# Recognition of FlhC by a Helical Minibinder

The starting design was a 76-residue, three-helix minibinder set against FlhC, a flagellar transcriptional regulator from Gammaproteobacteria.

Target sequence: MKLAAFHQFETAIALLQRGMHVSIVSHITHINPKTLRSLVREIHGKRPVSGQMTSSSGILRTRAVQASASVFAVLYRSSAGSRIFDGIELTDFLAAYDRYLALAGEITQPNTQKIPIDITQAWVIARDIQTGAAYFQSCRRCHIDYLLADDSRTPPSCPICALNKQGASQSVGE

Starting binder: MSERERLFELALEIARRARARGAERGLDPDLAYQYMGLLQYNRGITVDLDDPDLDEVIDRWVDRMIEILERVERRR

Modelled complex:
Amino acid sequence: MKLAAFHQFETAIALLQRGMHVSIVSHITHINPKTLRSLVREIHGKRPVSGQMTSSSGILRTRAVQASASVFAVLYRSSAGSRIFDGIELTDFLAAYDRYLALAGEITQPNTQKIPIDITQAWVIARDIQTGAAYFQSCRRCHIDYLLADDSRTPPSCPICALNKQGASQSVGE
Amino acid sequence: MSERERLFELALEIARRARARGAERGLDPDLAYQYMGLLQYNRGITVDLDDPDLDEVIDRWVDRMIEILERVERRR
């Protein structure tokens, strides 16, 4: 086995261990999907989740998911700078996603539902940032940058402002 | 001002303090703001709005959360 092929195989295992969709791992590593599905069974003890990839607009359906995705997107921009608009450097992407998981663990309560953005969704966001189908928008209220997908509607404020206002209404409005 | 409005304004003030504190530590201010805002939404804020020490309580909480963010950013 050549060194480059061994390196691609190591990369594939790292991505599959994180739960990345086989079709994306195949695209990144050039390894046959059948081989990758066999690896998923070895790593996770079950067959891979069948393909469904959506756009960032499909992912960002709620303000809570948008807020969480924006945390990932800002981490990714902070790690890789303007390079995020030119392509996806895998090392930068993985570092950003691993940091996102660490922060998401601090954000969620220990016994609640899992993280809203999985690694496949994070990859779709990174791809859409590269192509311009997702982008950073400045909030009119607080002026922070948040993630917005290509959509005909631009909300007046970021998901943080929206969620905090929603939370205040829920506390009173019972 | 209603209690609901006071809680909303407090939540924004906490996130703004996190942004400023993050900037002092060399963290991305957009990250610090959004992290703190999402944390507040998911965990909630339980405070006495009339506590004379409210500012100090909030500052301690912001400092704790920014320390966690700083540790995560420095992982390699």
């Amino acid at each position: 086995m050549k060194l480059a092929a061994f390196h691609q195989f190591e990369t594939a295992i790292a991505l599959l261990q994180r739960g990345m969709h086989v079709s994306i791992v195949s695209h990144i590593t050039h390894i046959n999907p059948k081989t990758l599905r066999s690896l998923v069974r070895e790593i996770h003890g079950k067959r891979p989740v069948s393909g469904q990839m959506t756009s960032s607009s499909g992912i960002l359906r709620t303000r809570a998911v948008q807020a969480s995705a924006s945390v990932f997107a800002v981490l990714y921009r902070s790690s890789a700078g303007s390079r995020i608009f030119d392509g996806i450097e895998l090392t930068d992407f993985l570092a950003a996603y691993d940091r996102y998981l660490a922060l998401a663990g601090e954000i969620t309560q220990p016994n609640t539902q899992k993280i809203p953005i999985d690694i496949t969704q994070a990859w779709v966001i990174a791809r859409d940032i590269q192509t311009g189908a997702a982008y950073f928008q400045s909030c009119r209220r607080c002026h922070i940058d948040y993630l917005l997908a290509d959509d005909s509607r631009t909300p007046p404020s970021c998901p943080i402002c929206a969620l905090n206002k929603q939370g205040a209404s829920q506390s009173v409005g019972e | 001002m209603s209690e609901r409005e006071r809680l909303f304004e407090l939540a924004l003030e906490i996130a703004r303090r996190a942004r400023a504190r993050g900037a002092e530590r060399g963290l991305d201010p957009d990250l610090a703001y959004q992290y703190m805002g999402l944390l507040q939404y998911n965990r909630g804020i339980t405070v006495d709005l009339d506590d004379p020490d409210l500012d100090e309580v909030i500052d301690r909480w912001v400092d704790r959360m920014i320390e966690i963010l700083e540790r995560v950013e420095r992982r390699r």

The binder's second helix lay across a largely nonpolar target surface that included L103, I107, I144 and I160. Its first helix met the target near R141 and N164, and its third near R99 and E106.

Binding was never measured: every structure and effect described here is a computed prediction. Each candidate was compared with the reference, the best design up to that point, and all substitutions were in the binder.

## 1. Y35L

Binder Y35, in helix 2, rested on target L103 and I107. Given Y35L, the model expected diminished binding. Leucine kept both partners and reached target V71, but binder D28 lost its salt bridge to target R77. The broader ring may have seated the helix better.

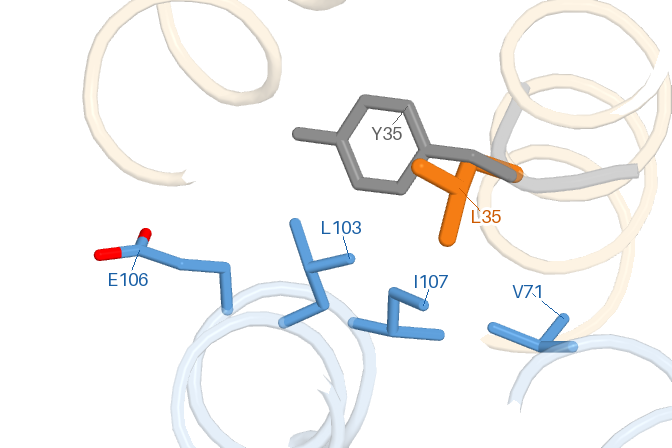
Y35L beside target V71, L103 and I107, with the old side chain gray, the new one orange and target residues blue, as in every close-up. The close-ups each come from a single predicted structure, whose polar contacts are dashed; the text goes by what most predictions agree on, which may be fewer bonds.

## 2. F8Y+A11F+R19M

In helix 1, F8 touched target R141, N164 and K165, A11 touched N164, and R19 lay on I144 and hydrogen-bonded to the C142 backbone. The model suggested that F8Y+A11F+R19M scarcely affected recognition. Y8 hydrogen-bonded to target R141 and F11 extended to G167 and A168, while M19 gave up the backbone bond. Gains and losses perhaps cancelled.

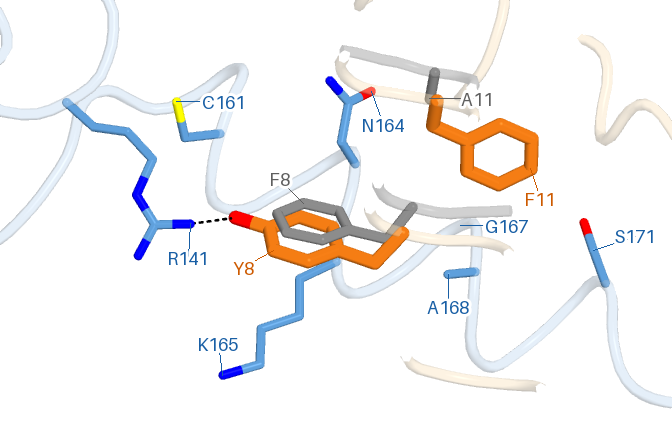
F8Y and A11F near target R141, N164, K165 and A168.

## 3. M65K

Binder M65, in helix 3, had no lasting contact with the target. With M65K in place, predicted affinity rose. The lysine formed a salt bridge with target E106, so the likely benefit was a complementary charge at a previously idle position. This candidate became the reference.

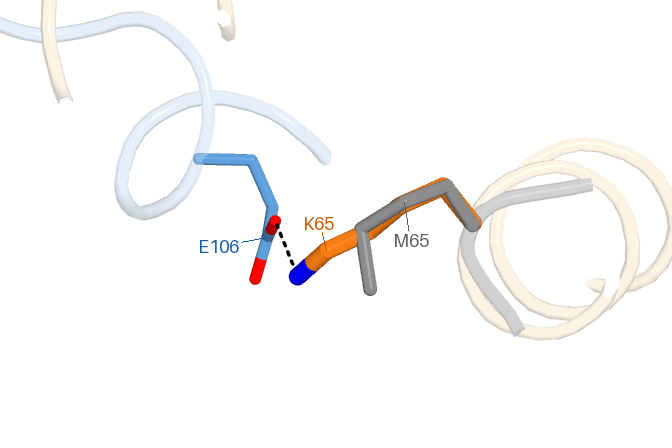
M65K beside target E106.

## 4. Q34L+L39Q+R75E

In helix 2, Q34 touched target I144 and I160 and hydrogen-bonded to the D145 backbone, while L39 lay against E106. In helix 3, R75 made a backbone hydrogen bond with target R99. Next to the reference, Q34L+L39Q+R75E was predicted to bind about equally well. L34 traded its hydrogen bond for packing on target S70, Q39 only grazed the surface, and E75 disengaged. Added packing may have offset the polar losses.

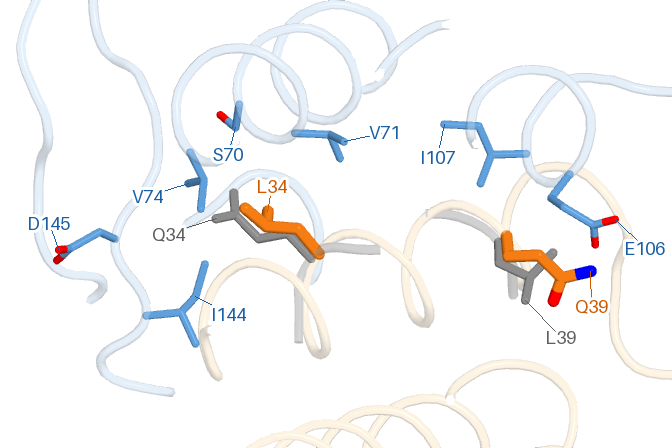
Q34L and L39Q near target S70, E106, I107, I144 and D145.

## 5. E3D+Y33I+R75H

Binder E3, in helix 1, stood clear of the target. Y33, in helix 2, covered target C142, I144 and I160, and R75 bonded to R99. E3D+Y33I+R75H was predicted to leave the binder far less able to bind. D3 stayed unengaged, H75 merely brushed target R99, and I33 retained only I144. A short, branched side chain probably could not span the patch, although its effect was not isolated.

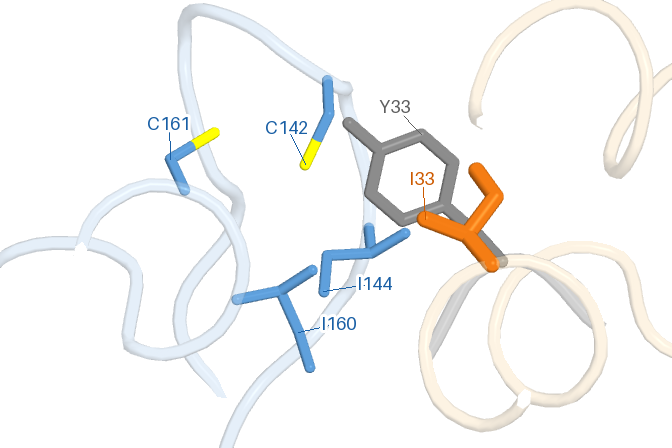
Y33I against target C142, I144 and I160.

## 6. F8W+Y41R+L49I

Binder F8 lay among target R141, N164 and K165, Y41 in helix 2 rested on L163, and the loop residue L49 had no regular partner. Given F8W+Y41R+L49I, the model expected greatly diminished binding. W8 held only target K165, R41 still touched L163, and I49 remained free. The bulkier indole, or a charge against leucine, could have been responsible.

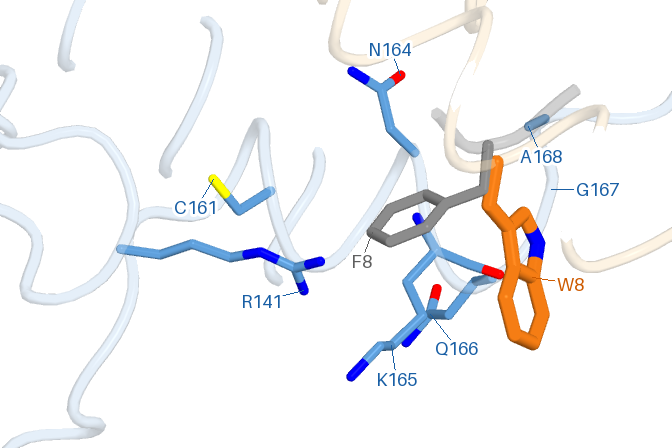
F8W near target R141, N164 and K165.

## 7. L39A+R43Y+V72A

Binder L39 touched target E106, and R43, ending helix 2, touched P110 and hydrogen-bonded to the G105 backbone. V72, in helix 3, nestled among target R99, A102 and L103. The model suggested that L39A+R43Y+V72A severely hindered recognition. Y43 found target E106, I107 and Q109, but A39 lost contact and A72 kept only L103. Shortening two nonpolar side chains plausibly cost more than the ring supplied.

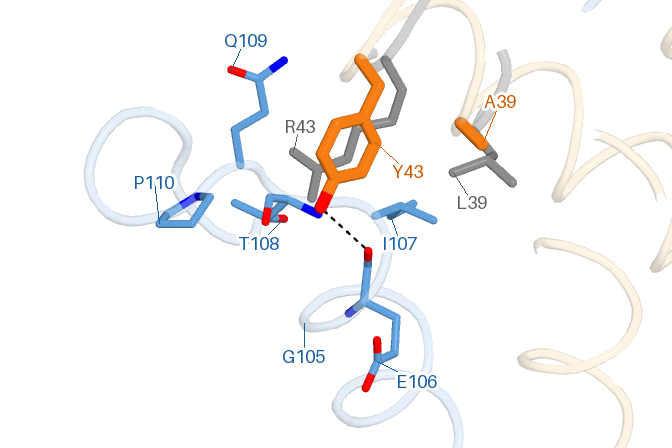
R43Y and L39A along target G105 to P110.

## 8. D30L+G37A+R75K

Binder D30, early in helix 2, paired with target R77, hydrogen-bonded to the backbone of the like-charged D145, and touched V74 and I144. G37 skimmed target I160 and N164, and R75 bonded to R99. With D30L+G37A+R75K in place, predicted affinity fell. The binder shifted, leaving L30 on target H143 and I144, A37 still marginal and K75 detached. Losing the carboxylate may have released a polar anchor.

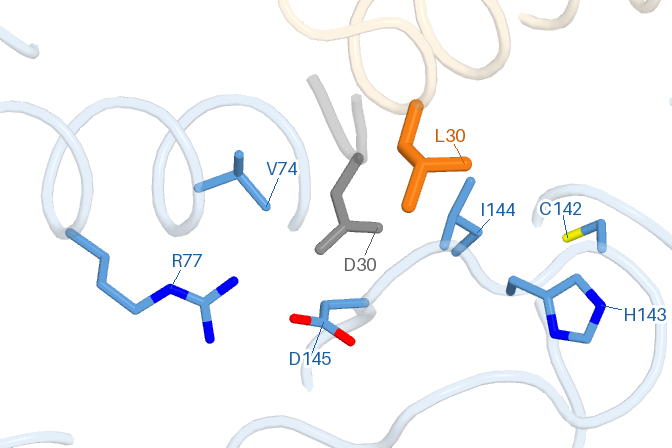
D30L near target R77, H143, I144 and D145.

## 9. Y33K+Y35F+G44E

Binder Y33 covered target C142, I144 and I160, Y35 lay on L103 and I107, and G44 sat unengaged in a loop. Next to the reference, Y33K+Y35F+G44E was predicted to bind far worse. The model could not place this binder reliably, so contacts offered no explanation. Lysine on a nonpolar patch was one suspect, and loss of a flexible loop glycine another.

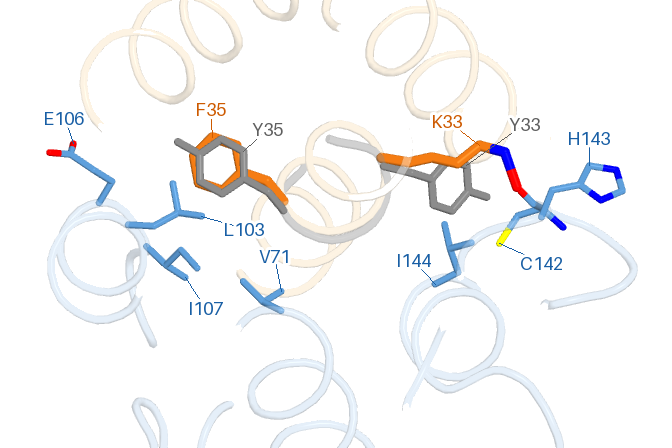
Y33K and Y35F near target L103, I107, C142 and I144.

## 10. Y33W

Binder Y33 again began on target C142, I144 and I160. Y33W was predicted to leave the binder much less able to bind. The indole kept C142 and I144 but missed I160, and binder E9 and A11 lost target R141 and N164, respectively. In this reference, the larger ring apparently fitted poorly.

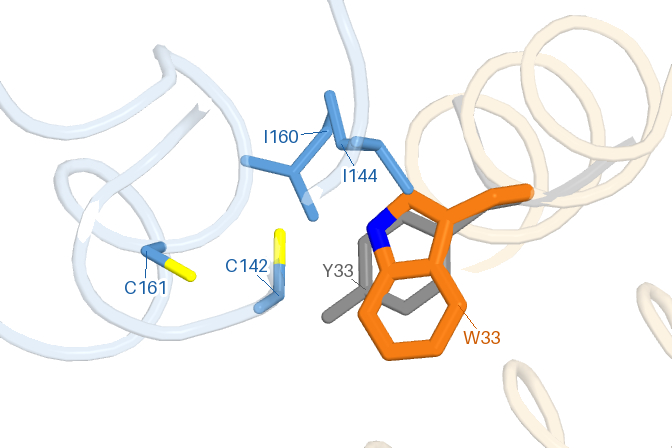
Y33W against target C142, I144 and I160.

## 11. Q34L+L39Q+Q40I

Binder Q34 touched target I144 and I160 and bonded to the D145 backbone, L39 lay against E106, and neighboring Q40 just reached N164. Given Q34L+L39Q+Q40I, the model expected improved binding. L34 packed against target S70 and I144, Q39 hydrogen-bonded to E106 and touched I107, and I40 settled on L163.

Candidate 4 shared the first two substitutions without a gain, which hinted at the value of nonpolar contact at position 40. However, it also carried R75E, so the credit could not be assigned cleanly. All three substitutions joined M65K in the new reference.

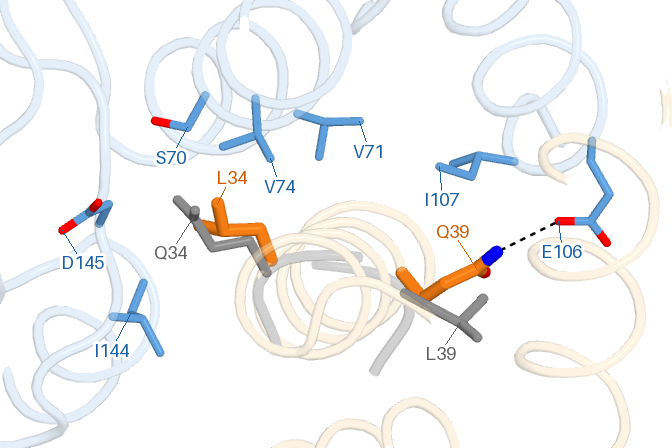
Q34L and L39Q near target S70, E106, I107 and I144.

## 12. Y35L+R43F+V72A

Binder Y35 rested on target L103 and I107, R43 now on Q109, and V72 on R99, A102 and L103. The model suggested that Y35L+R43F+V72A strongly hindered recognition. L35 added target V71 and F43 added T108, whereas A72 again kept only L103. Both Y35L and V72A had appeared in earlier setbacks, consistent with a need for bulk around target L103.

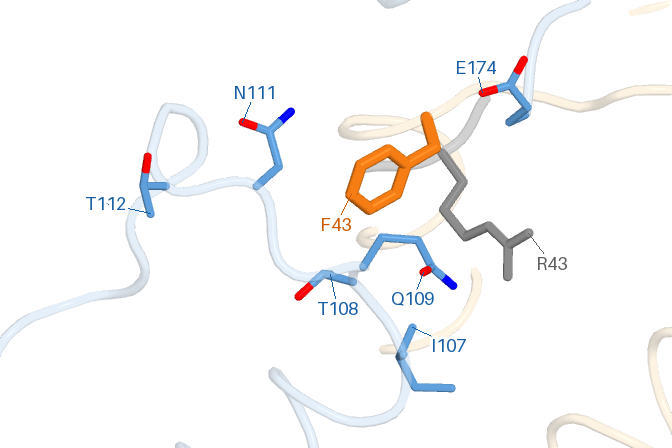
R43F near target I107, T108 and Q109.

## 13. Y33W

Binder Y33, now next to L34, still covered target C142, I144 and I160. With Y33W in this reference, predicted affinity held roughly steady. Unlike in candidate 10, the indole retained all those partners and reached C158. Tolerance of the larger ring evidently depended on the surrounding binder residues.

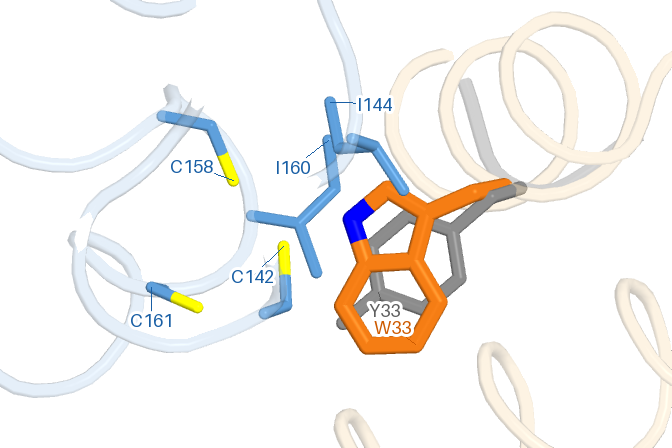
Y33W among target C142, I144, C158 and I160.

## 14. R4E+Q39D+I45L

Binder R4, in helix 1, grazed target N164 and K165, Q39 bonded to E106 and touched I107, and the loop residue I45 had no stable partner. Next to the reference, R4E+Q39D+I45L was predicted to bind about as well. E4 and L45 made no persistent contact, while D39 kept target I107 and hydrogen-bonded to T108 instead of E106. One polar partner seemingly stood in for another.

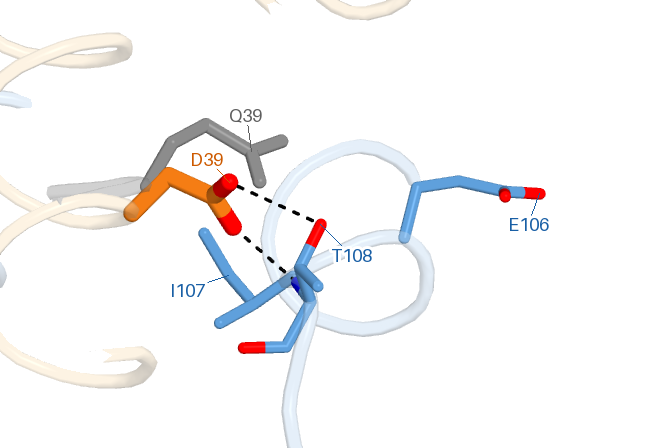
Q39D beside target E106, I107 and T108.

## 15. D30R

Binder D30 paired with target R77, touched I144 and bonded to the D145 backbone. D30R was predicted to leave the binder far less able to bind. The pose changed, R30 ended up on target Q109, and binder F8 lost R141, C161 and L163. Despite the nearby acidic D145, charge reversal probably broke the anchor and introduced repulsion from target R77.

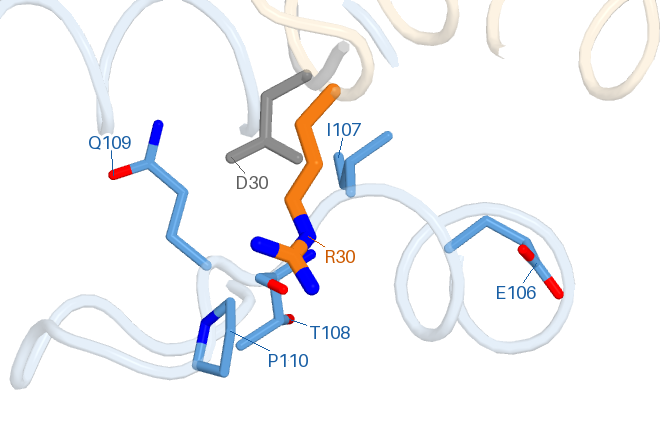
D30R near target I107, T108 and Q109, with the previous binder overlaid on the new pose.

## What FlhC asks of a binder

The best design was candidate 11, carrying Q34L+L39Q+Q40I+M65K. Its interface was confidently modelled, and it was predicted to bind far better than the starting design.

Final binder: MSERERLFELALEIARRARARGAERGLDPDLAYLYMGLQIYNRGITVDLDDPDLDEVIDRWVDRKIEILERVERRR

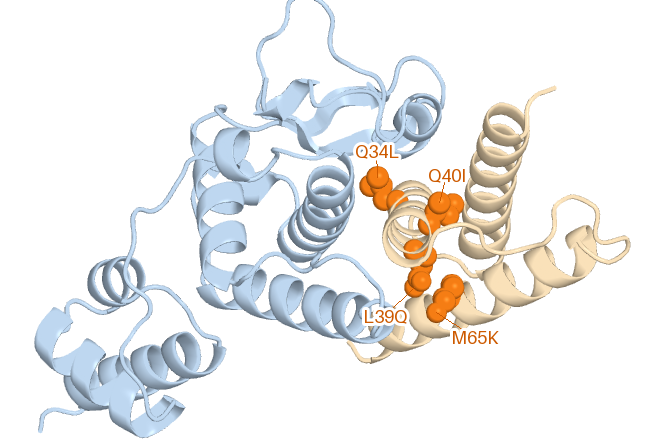
The final complex, with the target pale blue, the binder pale orange and side chains that differ from the start as orange spheres.

The predictions favored a nonpolar binder face flanked by matching charges. Single substitutions gave the clearest support to aspartate at binder position 30, facing target R77; lysine at 65, facing E106; tyrosine at 33, over C142, I144 and I160; and tyrosine at 35, over L103 and I107.

Combined substitutions more tentatively favored leucine at 34 against target I144, isoleucine at 40 against L163, a polar side chain at 39 near E106 or T108, and valine at 72 against A102 and L103. Binder F8, L38 and Y41 supplied further packing.

The predictions argued against removing or reversing the charge at 30, against leucine at 35 and, less certainly, against alanine at 72 or a nonaromatic residue at 33. Tryptophan at 33 was at best neutral, and only in a suitable context.